# Fitting a nanobody to a DUF7683 domain

The surface covered by this nanobody was a patch of strands and loops on a DUF7683 domain-containing protein from Emticicia, where aromatic rings lay among acidic side chains. All structures and binding effects described here were predicted by computer, not measured in experiments.

Target sequence: MEEVQRIIAYYNKESEDLVGEYPINLSLDILNTIFVPSPEDDIHLYFVYEIKENQATVLKKYTNIEFDFSNYSYFLECYNVSS

Starting nanobody: EVQLVESGGGLVQPGGSLRLSCAASGRTFRIGLMAWFRQAPGQEREFVAGINWNDGSTLYADSVRGRFTNSRDNSKNTLYLQMNSLRAEDTAVYYCAASFVKVFFLVSDEKWLQYWGQGTLVTVSS

Backbone model:
């Protein structure tokens, strides 16, 4: 299993520029209760997944993130661990 | 969505050089990985070269290492493949590919590349 880290990245809705990132330290077991793999064999959630209000409702239980969907789009992103 | 357009293919003699370009448009700010693949007639498409779009790190297939160089322009919207010391076995359609995936060790596996260009033909012949 390759080593990866995950963040929640957010982008300005109008400019689409990256605004910031929140590191997250949630297990894959928890993340799979929030996100449905797409394609179905992406069980490690390597693809980028949008966070909408229903995912945010669950994520608020594990994070201190205050989601502002009026101004930002939020995504679960996965990065390789730097050596 | 990202659109990719390759150019620069053509006919070249063995030992010659050619430079391919891939112009990216659309949601390019979200790109994490870009790559070149190639497909010769009757063969499966194979990885040639990849680049981590964030930090510029590169990975090459063994068959091209030392002869081909991936690079990008200062604006970061165009990927180049400089091909030197070309051989007959380099004859193929070359495809540019991109992904929003940011896990660099996946770049050589086409499963993780979401956007593809139409290809540009490179023919290496006497």
């Amino acid at each position: 299993m390759e080593e990866v880290q995950r963040i929640i990245a957010y982008y300005n809705k109008e400019s689409e520029d990256l605004v910031g990132e929140y590191p997250i330290n949630l297990s894959l077991d928890i993340l799979n209760t929030i996100f449905v793999p797409s394609p179905e064999d992406d069980i490690h959630l390597y693809f980028v997944y949008e966070i909408k209000e229903n995912q945010a409702t669950v994520l608020k239980k594990y994070t201190n993130i205050e989601f502002d969907f009026s101004n930002y789009s939020y995504f679960l992103e996965c990065y390789n661990v730097s050596s | 969505e990202v659109q990719l357009v390759e150019s620069g293919g053509g006919l070249v003699q063995p030992g010659g050089s050619l430079r391919l370009s891939c112009a990216a448009s659309g949601r390019t700010f979200r790109i994490g990985l870009m790559a070149w693949f190639r497909q010769a007639p009757g063969q499966e498409r194979e990885f040639v070269a990849g680049i981590n779009w964030n930090d510029g790190s590169t990975l090459y297939a063994d068959s091209v290492r030392g002869r081909f160089t991936n690079s990008r322009d200062n604006s970061k919207n165009t990927l180049y493949l400089q091909m030197n010391s070309l051989r007959a076995e380099d004859t193929a359609v070359y495809y540019c590919a991109a992904s929003f995936v940011k896990v660099f060790f996946l770049v050589s596996d086409e499963k993780w590349l979401q956007y593809w260009g139409q290809g540009t033909l490179v023919t290496v012949s006497s």

Numbering is sequential along each chain, not by an antibody scheme. At the start, the binder's CDR1 loop met target residues Y11, E16 and F75. Its CDR3 loop covered the target's D41, D42, Y46 and F47, the strand from E77 to N80, and E2 and V4 near the N-terminus.

## CDR3 at the target's E77 and F47

The first trial paired K102G with Q114P, and the prediction was that they greatly weakened binding. Binder K102 had formed a salt bridge with target E77 and rested against Y79, while binder Q114 lay on target F47. The variant could not be placed reliably, so its contacts were unknown.

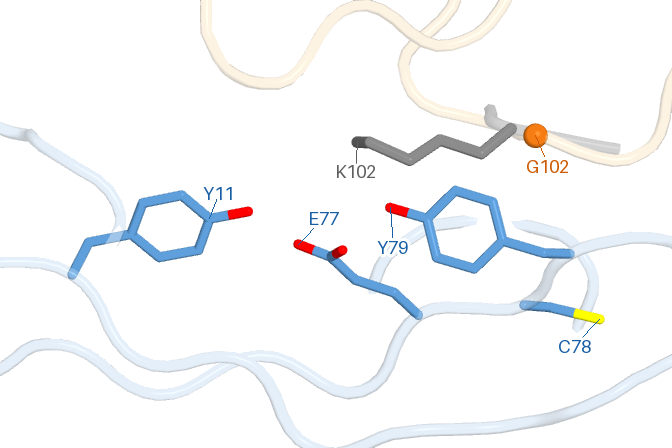
K102G near target Y11, E77, C78 and Y79, with the old side chain in gray, the new one in orange and target residues in blue. These views use one predicted model apiece and draw its polar contacts as dashes; some don't hold up in repeat predictions, and the text doesn't count them.

Next came V101L with Q114R, and the computed verdict was strongly destabilizing for binding. Both original side chains had touched target F47. Larger replacements may have crowded that ring, but there was no trustworthy bound structure to check.

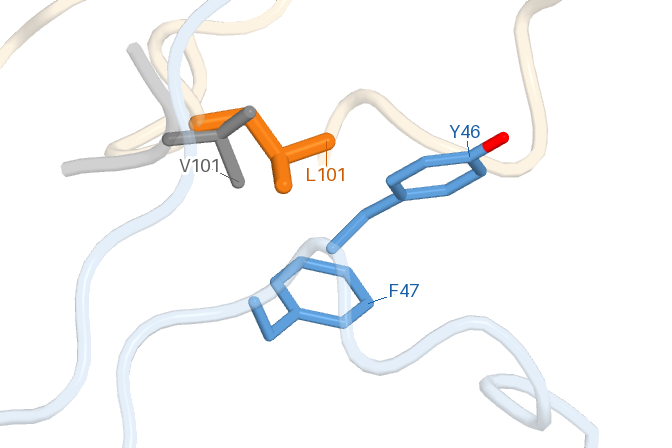
V101L beside target Y46 and F47.

## The aromatic patches around target Y11 and Y46

With R30L and L106V in place, the binder was predicted to outperform the starting design, and both swaps were carried forward. Binder position 30 still met target Y11 and F75, rings that plausibly suited an uncharged leucine, and position 106 still met target Y46. Binder R27 moved its salt bridge from target E16 to E50, while binder F100 gained contact with target V48, and V103 with target Y46. Neither swap could be credited alone.

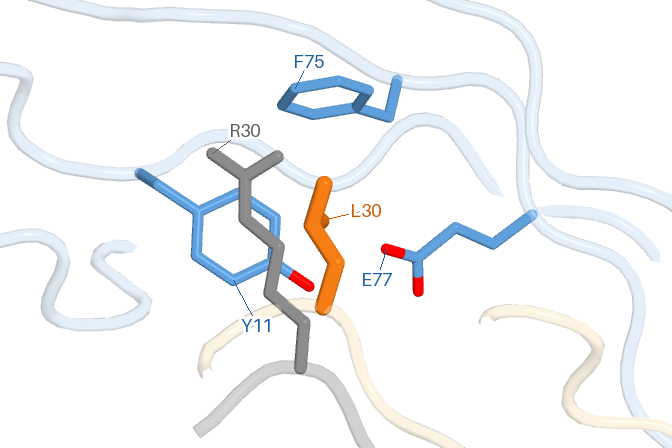
R30L beside target Y11, F75 and E77.

V101D and K102I together were expected to weaken binding sharply. Binder V101 had nestled against target Y46 and F47, and K102 had paired with target E77. No dependable placement emerged, but putting a charge against aromatic rings and removing a salt bridge were both plausible costs.

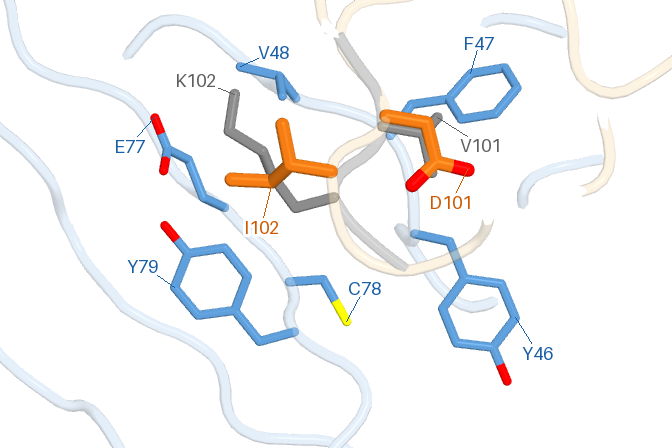
K102I and V101D among target Y46, F47, V48, E77, C78 and Y79.

## CDR1 against target Y11 and E16

For F29W with F100L, the modelled verdict was a large loss of binding. Binder position 29 kept target Y11 and E16, and position 100 in CDR3 kept target V48, but binder R27 lost its salt bridge to target E50. The altered side-chain sizes may have nudged CDR1 out of position.

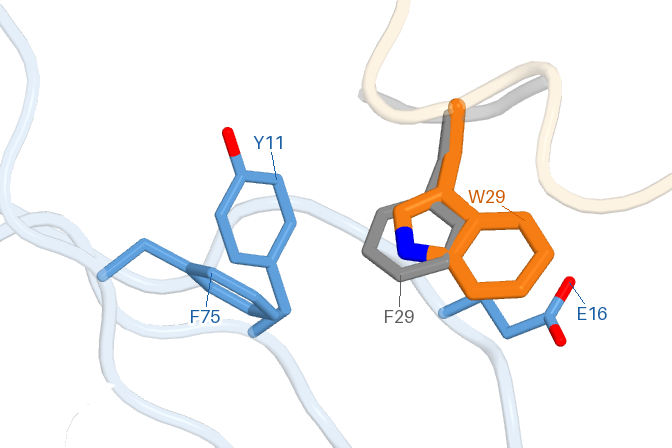
F29W beside target Y11, E16 and F75.

Carrying R27V and F29T, the binder was predicted to fall far short of the best design so far. Valine gave up the salt bridge to target E50 and only grazed E16. Threonine hydrogen-bonded to the backbone of target E16 but lost Y11. The new bond apparently could not make up for those losses.

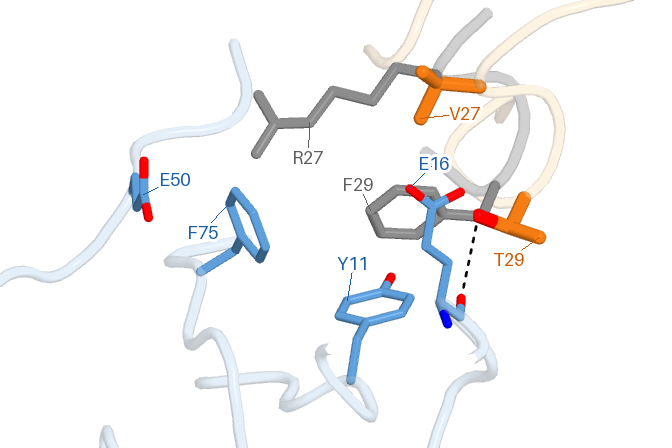
F29T and R27V with target Y11, E16, E50 and F75.

The forecast for F29M with F104Y was weaker binding. Methionine still reached target Y11 and E16, and binder position 104 kept its backbone hydrogen bond to target N80. The contacts did not explain the decline.

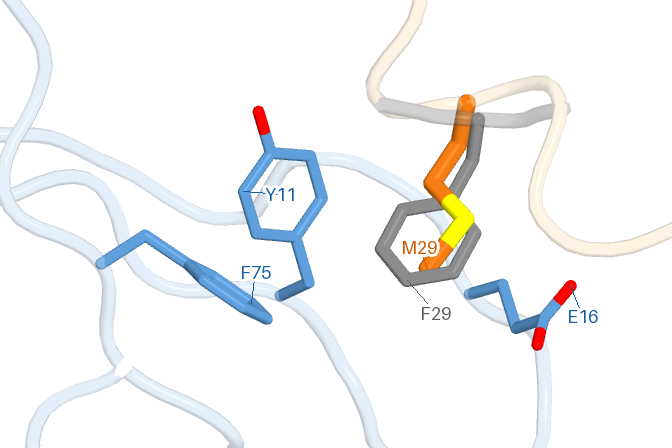
F29M beside target Y11, E16 and F75.

## The target's Y46–F47 loop and Y11

The next trial combined N54K and W112Y, a pair computed to stabilize binding, and both joined the best design so far. In CDR2, position 54 went from skimming target Y79 to skimming both E21 and Y79. In CDR3, the smaller tyrosine covered target Y46 and F47 as tryptophan had. Lysine might have suited the acidic surroundings, but the contacts did not single out either swap.

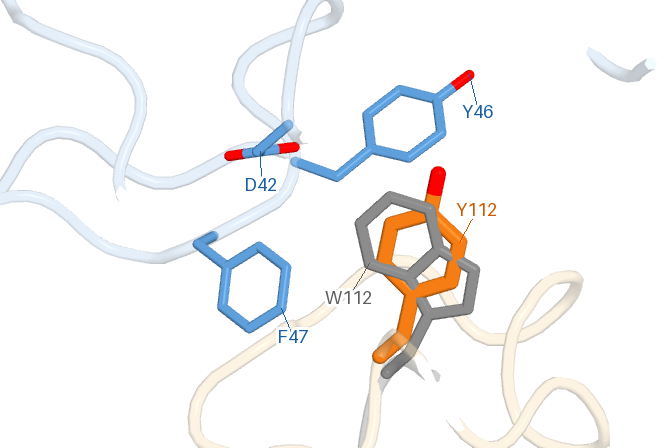
W112Y beside target D42, Y46 and F47.

With F29Y alone, the binder roughly matched the best design so far in predicted binding, and F29 stayed. Either ring lay against target Y11 and E16, suggesting that the added hydroxyl was tolerated but contributed little.

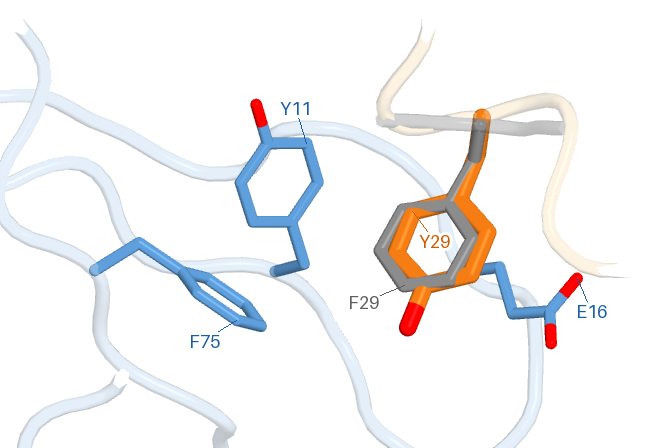
F29Y beside target Y11, E16 and F75.

F29L and the reversal Y112W were expected to weaken binding greatly. Binder L29 kept target E16 but lost Y11. Tryptophan added target D42 to its contacts with Y46 and F47, and binder K54 settled against target Y79. The missing ring contact with Y11 may have outweighed these additions, though the reversal could also have hurt.

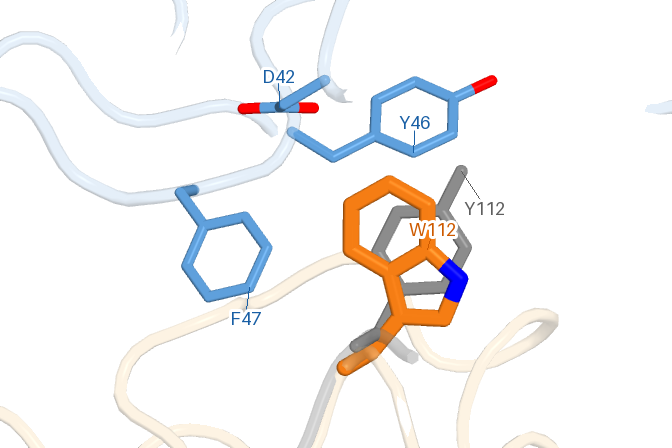
Y112W beside target D42, Y46 and F47.

## CDR3 near the target's N-terminus

For F100D with F105H, the computed verdict was destabilizing for binding. Aspartate stayed against target V48, placing a charge on a nonpolar side chain. Binder F105 had touched target E2, V4, Y46 and N80, whereas histidine hydrogen-bonded to E2 and N80 and left the others. Binder V103 also lost target Y79.

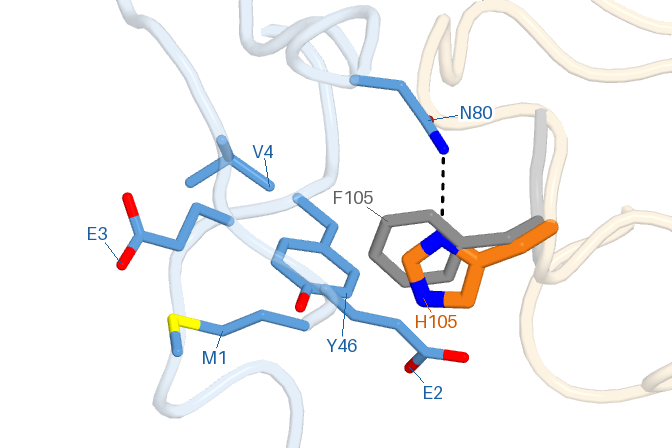
F105H among target M1, E2, E3, V4, Y46 and N80.

With F105P in place, the binder was predicted to beat the best design so far, and the swap was kept. Proline touched only target E2 and N80, while binder V103 gained contact with E2. Proline restricts the backbone, so it may have steadied CDR3 in a useful shape. The ring's contacts with target V4 and Y46 were evidently dispensable, which hinted that losing them was not what hurt the previous trial.

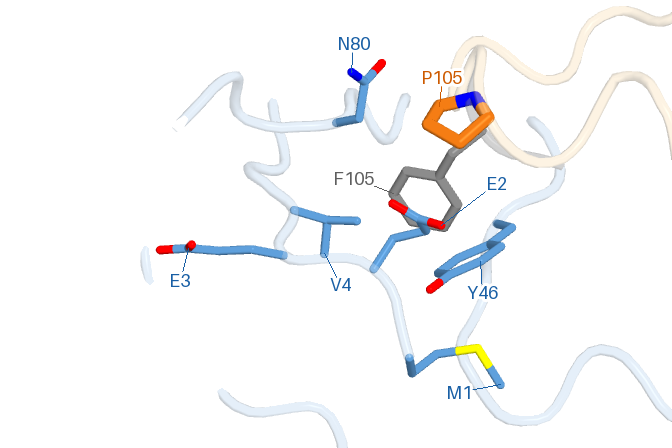
F105P among target M1, E2, E3, V4, Y46 and N80.

## Target Y11, F75 and the loop from Y46 to E50

The prediction for L30P with Y112F was weaker binding. Proline kept target Y11 but lost F75, while phenylalanine still covered target Y46 and F47. Binder R27, F29 and F100 also parted from target E50, E16 and V48, respectively, a spread of losses consistent with a reshaped CDR1.

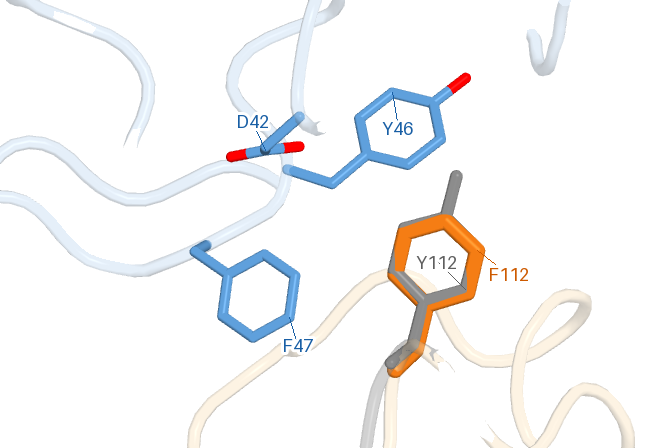
Y112F beside target D42, Y46 and F47.

F29L was then paired with L30Y, and the modelled verdict was strongly destabilizing. Binder L29 again lost target Y11, and Y30 touched target Y11 and E16 but not F75. Binder R27 switched from target E50 back to E16. Moving the aromatic ring one position along CDR1 did not appear to preserve its role.

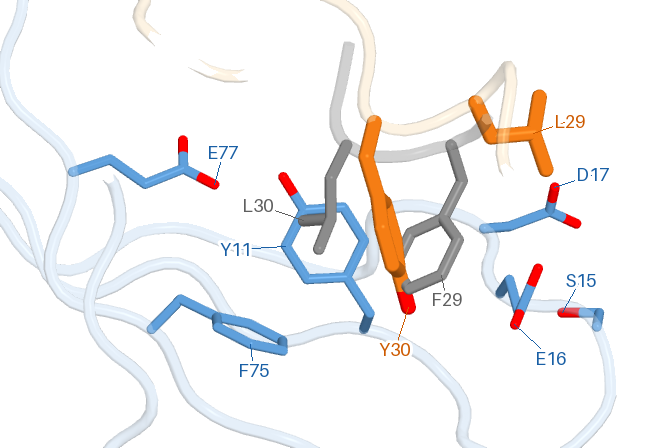
L30Y and F29L among target Y11, S15, E16, D17, F75 and E77.

With Y112E and Q114D, the binder was predicted to trail the best design so far by a wide margin. Both original residues had leaned on target F47, and Y112 also on Y46. The complex was too uncertain to interpret, although new acids near target D41 and D42 could have been repelled.

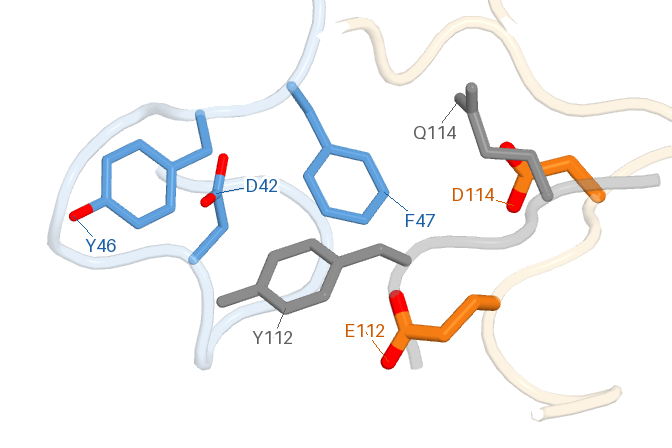
Y112E and Q114D beside target D42, Y46 and F47.

R27Y with L30F was expected to weaken binding severely. Phenylalanine kept target Y11 and F75, but tyrosine surrendered the salt bridge to target E50 and merely brushed E16. Binder F100 also lost target V48, and binder K111 lost its salt bridge to target D41. Poorer charge pairing probably contributed.

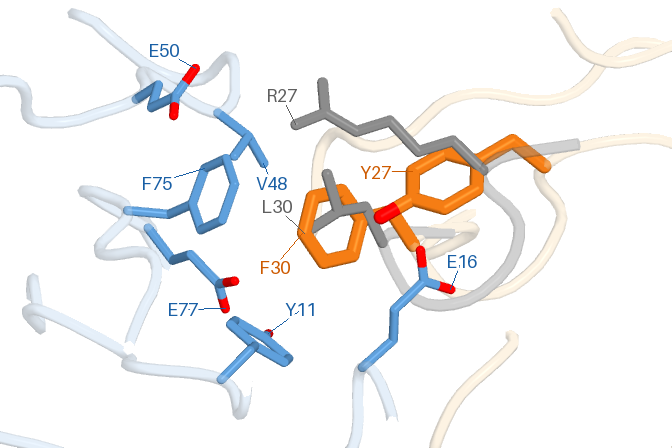
L30F and R27Y among target Y11, E16, V48, E50, F75 and E77.

For Q114V alone, the computed verdict was destabilizing for binding. Both side chains touched target F47, so the contacts offered no clear reason. The longer, polar glutamine may have fitted better than a short, branched valine.

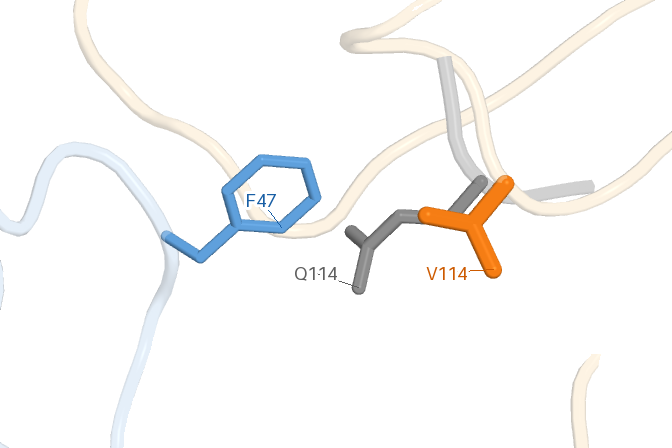
Q114V beside target F47.

With K54R and F100I in place, the binder was predicted to perform far below the best design so far. Binder K54 had been at the fringe of the interface, while F100 had lain on target V48. Losing that ring seemed the likelier cost, but no convincing bound arrangement was found.

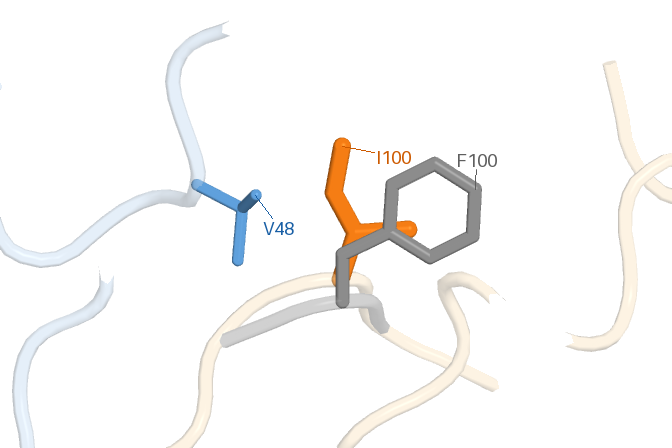
F100I beside target V48.

## The whole interface

The best design overall carried R30L, N54K, F105P, L106V and W112Y. It was predicted to bind far better than the start, with a confidently modelled interface.

Final nanobody: EVQLVESGGGLVQPGGSLRLSCAASGRTFLIGLMAWFRQAPGQEREFVAGINWKDGSTLYADSVRGRFTNSRDNSKNTLYLQMNSLRAEDTAVYYCAASFVKVFPVVSDEKYLQYWGQGTLVTVSS

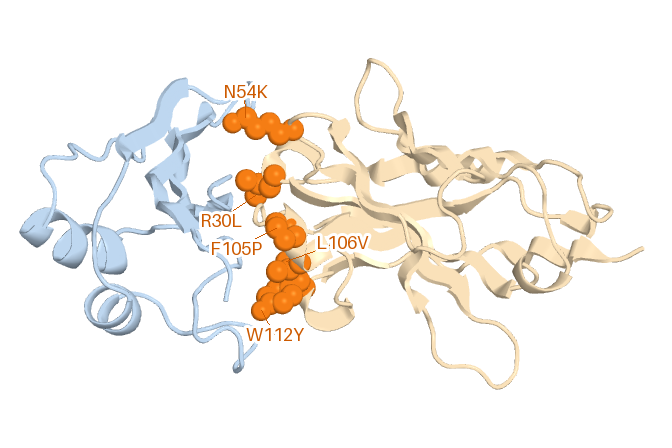
The final complex, with the target in pale blue, the binder in pale orange and side chains that differ from the start as orange spheres.

In CDR1, the predictions favored arginine at binder position 27 for target E50, phenylalanine or tyrosine at 29 for target Y11, and leucine at 30 against target Y11 and F75.

In CDR3, they favored covering the target's Y46, F47 and V48 with the binder's aromatic F100 and Y112, small nonpolar V101 and V106, and polar Q114. Binder lysines 102 and 111 paired with target E77 and D41. Along the target's C78–N80 strand, binder V103 supplied nonpolar contact and F104 a backbone hydrogen bond. Beside them, proline at 105 was the only gain traced to a single swap.

The predictions disfavored designs that removed the binder's R27 or K102, gave up the ring at 29 or 100, replaced Q114, or set acids against the target's Y46–V48 stretch. Most of that evidence came from paired swaps, so it supported the overall pattern more firmly than any one position: well-fitted nonpolar side chains on the target's rings, and positive charges beside its acids.